Mutating a nanobody against an endoribonuclease

The surface that this nanobody covers on its target, an endoribonuclease, combines short stretches of helix with several loops and mixes greasy, polar and charged side chains. Nothing here is measured in a lab: all structures and outcomes are computed predictions.

Target sequence: MSLMSNRNNISSGSEWEAKIGYSRAVRMGQLVSVSGTTASGPDGPVGGNDLGEQTREALRRIEAALTEAGASATDVIRTRMYLTDMSRWEEAGIAHGEVFGEIRPATTILEVSALIAPALLIEIEADAVIGD

Starting nanobody: QVQLQESGGGLVQAGGSLRLSCAASGYLLEDLITGWYRQAPGKEREFVAAILNERLTLYADSVKGRFTISRDNAKNTVYLQMNSLKPEDTAVYYCAAEDYEYPDYKYWGQGTQVTVSS

Numbering runs sequentially along each chain and follows no antibody scheme. The nanobody's framework and CDR2 loop lie against target W16 and K19, while CDR1 and CDR3 reach the target loops at T38 to G44 and I116 to A119. Each candidate mutates the running best, initially the starting nanobody.

1. The candidate changes E to D at position 98 in CDR3, where the glutamate hydrogen-bonds to target W16 and sits near the like-charged target E15. Of the two, the starting design and the D98 variant, the better predicted binder is the variant, by far, and it becomes the running best. The aspartate only grazes target P42, while binder D31 gains a hydrogen bond to the backbone of target A119. A shorter acid may ease repulsion or let the loops settle differently.

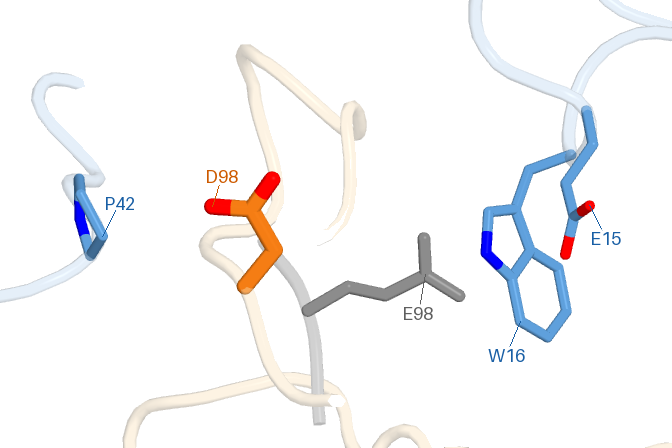
E to D at position 98 with target E15, W16 and P42; the old side chain is gray, the new one orange and the target blue. Throughout, dashed lines are the polar contacts of just the one model drawn; the text counts only contacts that most of the models share.

2. Two CDR3 mutations come together, D to E at position 99 and K to L at position 106. The aspartate rests on target S40, G41 and P42, and the lysine on P42. This variant behaves in the model as a severely compromised binder and is dropped. Both new residues keep those contacts, and E99 adds a hydrogen bond to target S40, so the contacts do not explain the loss.

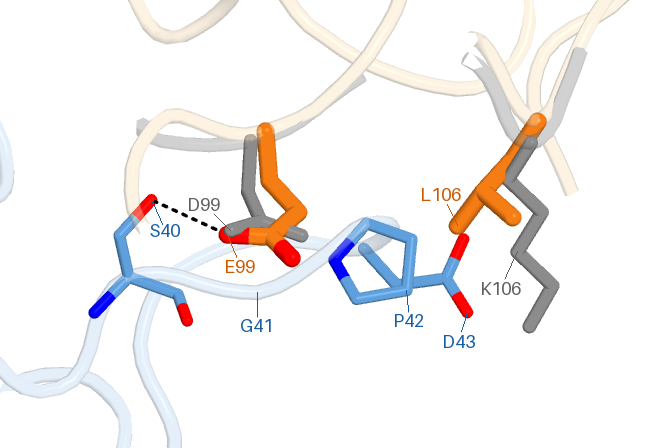
D to E at position 99 and K to L at position 106, with target S40 to D43.

3. The mutations are L to R at position 28 in CDR1, which has no steady contact, and N to S at position 53 in CDR2, which hydrogen-bonds to the backbone of target I116. The variant's predicted binding outperforms the running best, and both are kept. R28 brushes target P118 and A119, S53 leans on I116, and binder E30 meets P118. A better seat on this loop is plausible, though neither mutation can be credited alone.

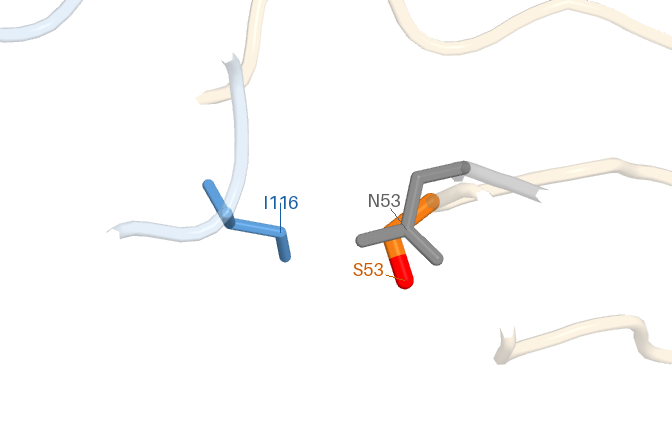
N to S at position 53, with target I116.

4. Three CDR3 tyrosines change: Y to F at position 100, Y to W at position 105 and Y to I at position 107. The first touches target S40, I116 and A117, the others touch P42, and the last also hydrogen-bonds to D43. Between this variant and the running best, the prediction favors the running best, which stays. F100 shifts toward target W16, I20 and Y22, W105 remains on P42, and I107 loses contact. CDR1 also lets go of target P118 and A119, which may contribute.

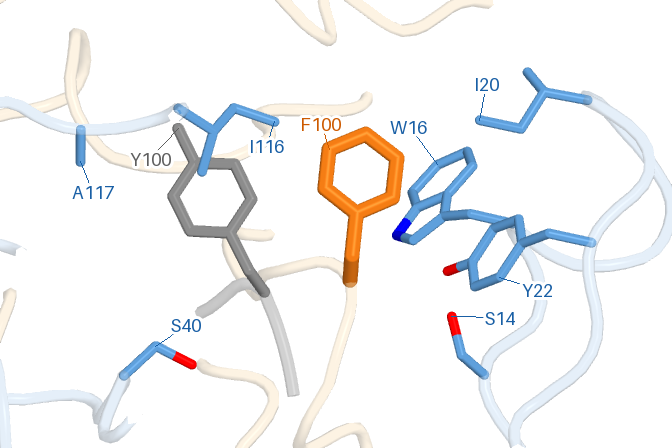
Y to F at position 100, with target residues including W16, Y22, S40 and I116.

5. The candidate changes I to V at position 33, a CDR1 residue lying against target W16. Variant V33 is modelled as a compromised binder and is set aside. Valine still reaches W16, but binder Y100 loses contact with target S40. With one carbon fewer, valine probably fits less snugly against the tryptophan ring.

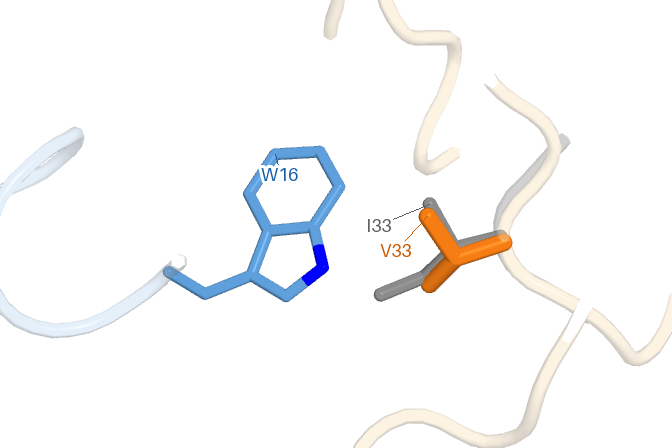
I to V at position 33, with target W16.

6. The mutations are D to N at position 31 in CDR1 and, in CDR3, Y to D at position 102 and Y to K at position 107. The old residues respectively hydrogen-bond to the backbone of target A119, rest on R61, and engage P42 and D43. The variant's computed binding surpasses the running best, and all three carry forward. N31 keeps the backbone bond and adds contact with target P118, while D102 only skims P42 and K107 has no steady partner. The gain may be indirect, since binder Y27 and D99 form hydrogen bonds to target G44 and S40, respectively. Binder D98 is now against target W16 and near E15, so charge relief is a doubtful explanation for the first candidate.

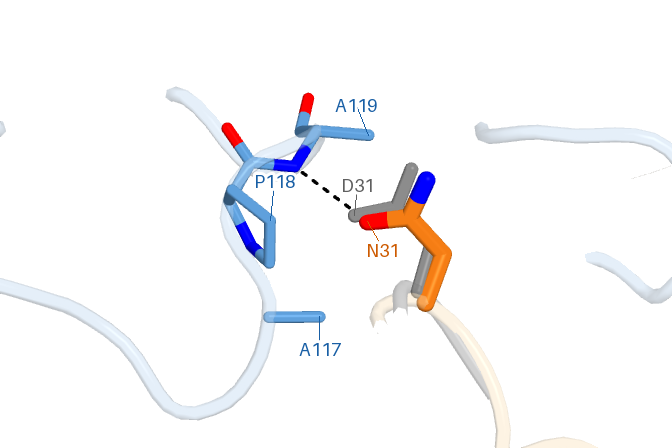
D to N at position 31, with target A117, P118 and A119.

7. In CDR3, the changes are D to M at position 99 and Y to L at position 100. The aspartate hydrogen-bonds to target S40 and the G41 backbone, and the tyrosine spans S40, I116 and A117. Of the two designs, the running best is by far the better predicted binder and is retained. M99 covers the same loop without those bonds, and L100 moves to target W16 and Y22. Either change could loosen the grip of CDR3.

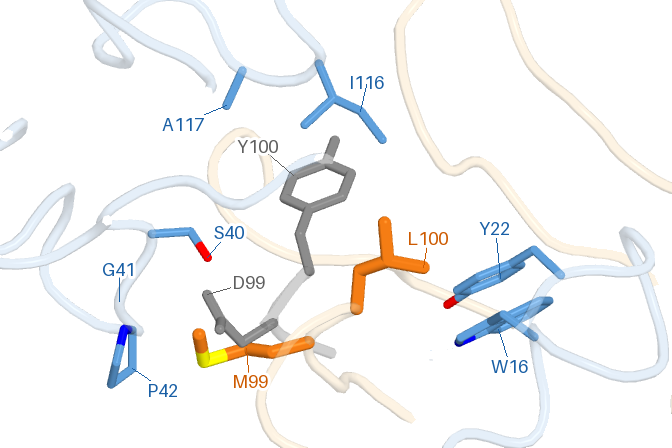
D to M at position 99 and Y to L at position 100, with target residues including W16, Y22, S40 and G41.

8. Y to L at position 100 is paired with E to L at position 101. The tyrosine touches target S40, I116 and A117, and the glutamate hydrogen-bonds to the side chain and backbone of T38. The variant behaves as a much poorer binder in the model and is discarded. Both leucines turn toward target Y22, and the T38 bonds vanish. Leucine's side chain cannot hydrogen-bond, so CDR3 probably loses a polar anchor, although the two effects are not separated.

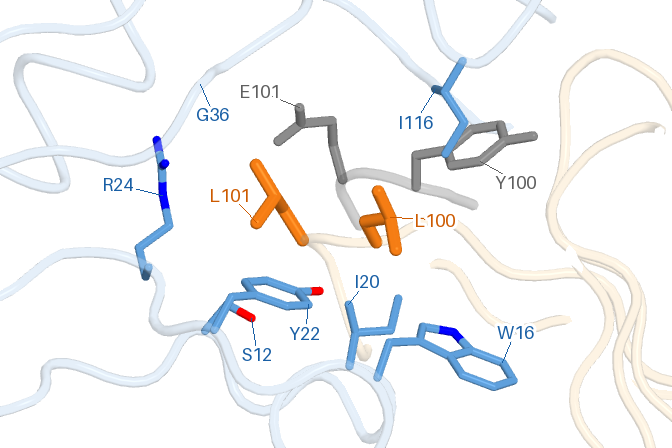
Y to L at position 100 and E to L at position 101, with target residues including S12, W16 and Y22.

9. This CDR3 candidate has Y to E at position 100, P to Y at position 103 and Y to F at position 105. The old residues lie respectively on target S40, I116 and A117, on S12 to S14, and on P42. Its predicted binding underperforms the running best, so none is kept. E100 makes only faint contacts, Y103 misses target G13, and F105 holds P42. A charge in place of a ring may suit greasy I116 poorly, and losing proline may relax the loop.

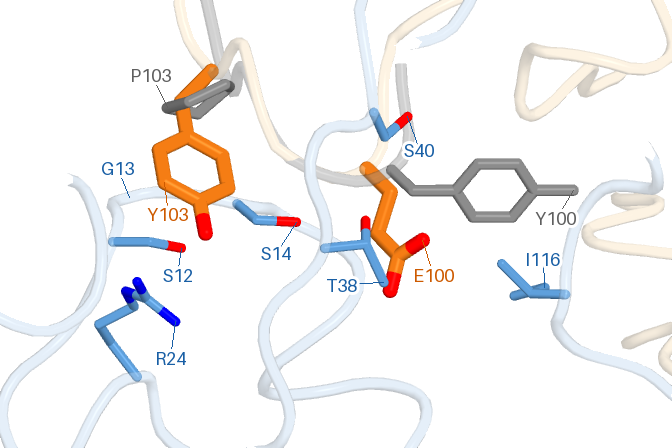
Y to E at position 100 and P to Y at position 103, with target residues including S12 to S14, S40 and I116.

10. The mutations span all three CDRs: L to Y at position 32, L to T at position 52 and D to K at position 102. Binder L32 and D102 graze target P42, and L52 grazes I20 and I116. Of the two designs, the prediction strongly prefers the running best, which stands. The variant cannot be placed reliably on the target, so no contacts are available to explain why.

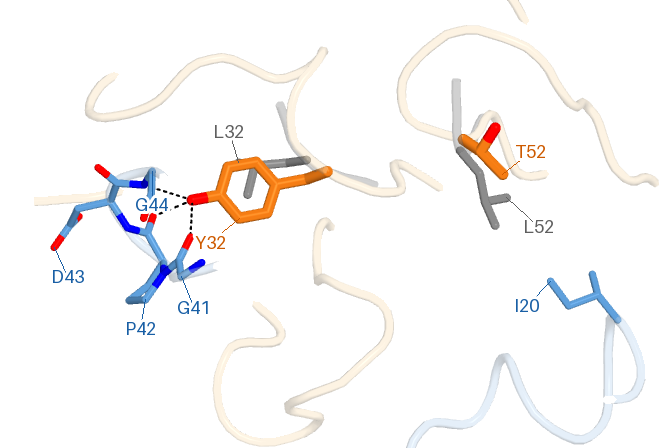
L to Y at position 32 and L to T at position 52, with target I20 and G41 to G44.

11. The changes are E to I at position 30 and N to Y at position 31 in CDR1, with D to W at position 98 in CDR3. The first two residues touch target P118, the asparagine also bonds to the A119 backbone, and the aspartate hydrogen-bonds to W16. The variant is computed to be a badly compromised binder and is dropped. Its position on the target is uncertain. Replacing three polar residues with greasy or bulky ones might disrupt the fit, but that is conjecture.

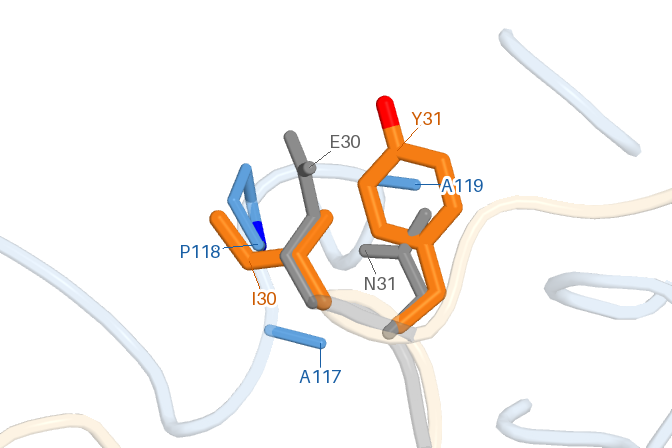
E to I at position 30 and N to Y at position 31, with target A117, P118 and A119.

12. The candidate combines I to W at position 33, L to V at position 52 and D to Q at position 99. These residues respectively rest on target W16, skim I20 and I116, and grip S40 to P42. Its modelled binding falls far below the running best, which remains. W33 reaches both W16 and I116, V52 touches I116, and Q99 keeps only G41. Crowding at position 33 and a looser hold at position 99 are both plausible causes.

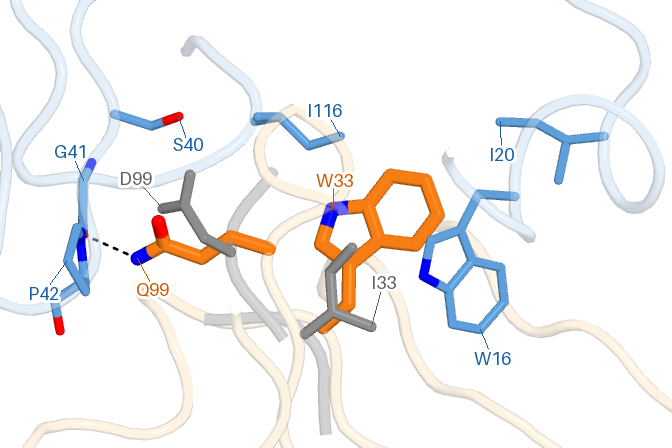
I to W at position 33 and D to Q at position 99, with target residues including W16, S40, G41 and I116.

13. The mutations are L to Y at position 32, which lightly touches target P42, and L to I at position 52, which lightly touches I20 and I116. Of the pair of designs, the running best is the better predicted binder and stays. Y32 hydrogen-bonds to the backbone of target G41, P42 and G44, and I52 meets W16. However, binder Q1 and Y27 lose their own bonds to that loop, so the new tyrosine may simply displace existing partners.

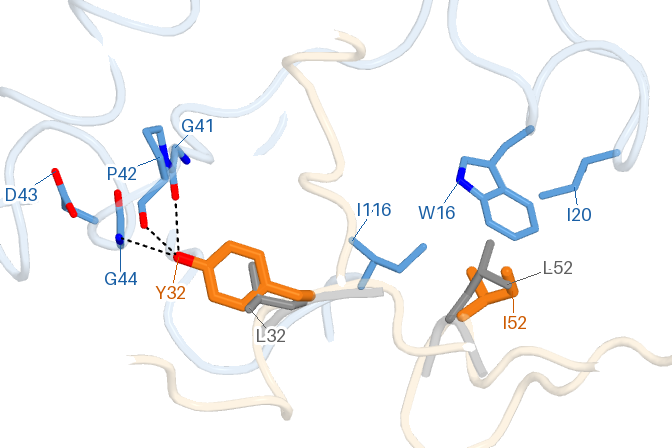
L to Y at position 32 and L to I at position 52, with target residues including W16 and G41 to G44.

14. The candidate changes D to L at position 99, whose aspartate hydrogen-bonds to target S40 and G41. Variant L99 behaves as a weaker binder in the prediction and is not kept. Leucine touches G41 and P42 but forms neither bond. Since glutamate, methionine and glutamine also appear in losing candidates, this site probably wants a side chain that is both short and polar.

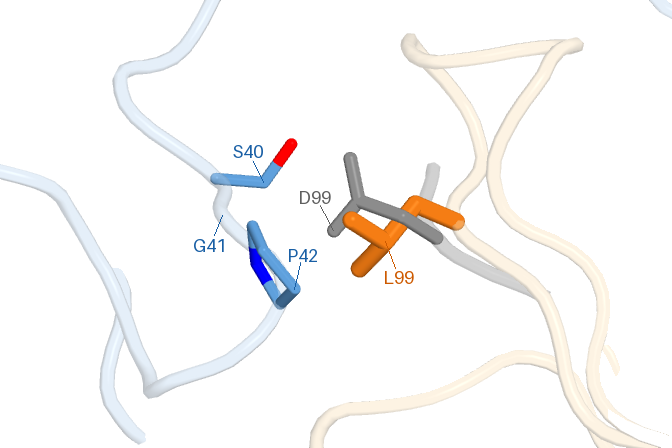
D to L at position 99, with target S40, G41 and P42.

15. The mutation is I to F at position 33, against target W16. The variant's predicted binding greatly underperforms the running best, which is retained. F33 adds contact with target I116, but binder N31 loses P118 and binder D99 loses P42. The ring may wedge neighboring loops out of place. Taken with valine and tryptophan, this suggests a space suited to isoleucine's size.

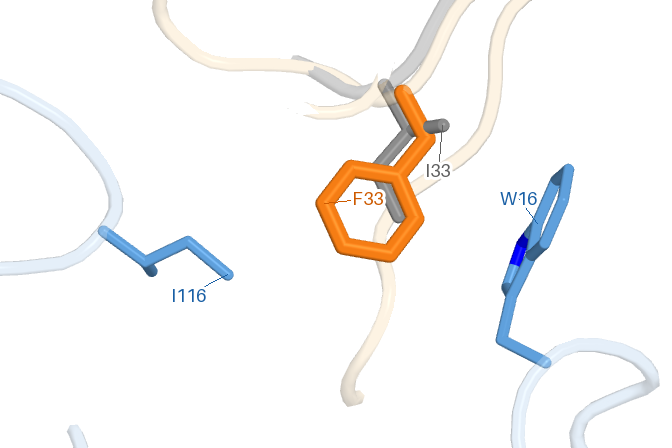
I to F at position 33, with target W16 and I116.

The overall best is candidate 6, which carries R28, N31, S53, D98, D102 and K107. It is predicted to bind far better than the starting nanobody, with a confidently modelled interface.

Final nanobody: QVQLQESGGGLVQAGGSLRLSCAASGYRLENLITGWYRQAPGKEREFVAAILSERLTLYADSVKGRFTISRDNAKNTVYLQMNSLKPEDTAVYYCAADDYEDPDYKKWGQGTQVTVSS

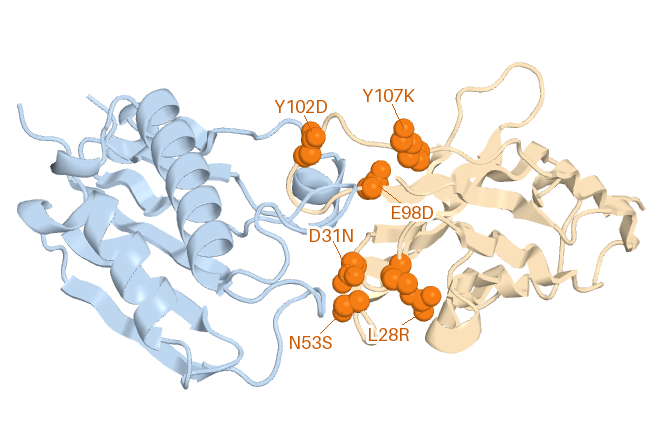
The whole final complex, with the target pale blue, the binder pale orange and side chains that differ from the start as orange spheres.

The predictions favor a binder that surrounds target W16 with hydrophobic side chains, here I33, F47, A50 and L58, while binder Y37 and K106 offer a hydrogen bond and a positive charge to target E15. They favor short acids at binder positions 98 and 99, the latter bonding to target S40 and G41. Isolated mutations give the clearest support to I33, D98 and D99. Evidence from combined mutations points to keeping binder E101 on target T38, binder Y100 across target S40, I116 and A117, and a small polar residue at position 31 by the A119 backbone.

The predictions disfavor shrinking or enlarging position 33, making position 99 longer or greasy, and mutations that draw position 100 toward target Y22. Extra contacts alone are a poor guide: a salt bridge from binder E101 to target R61 appears in several losing candidates, and new bonds often come at the cost of those already holding the target's loops.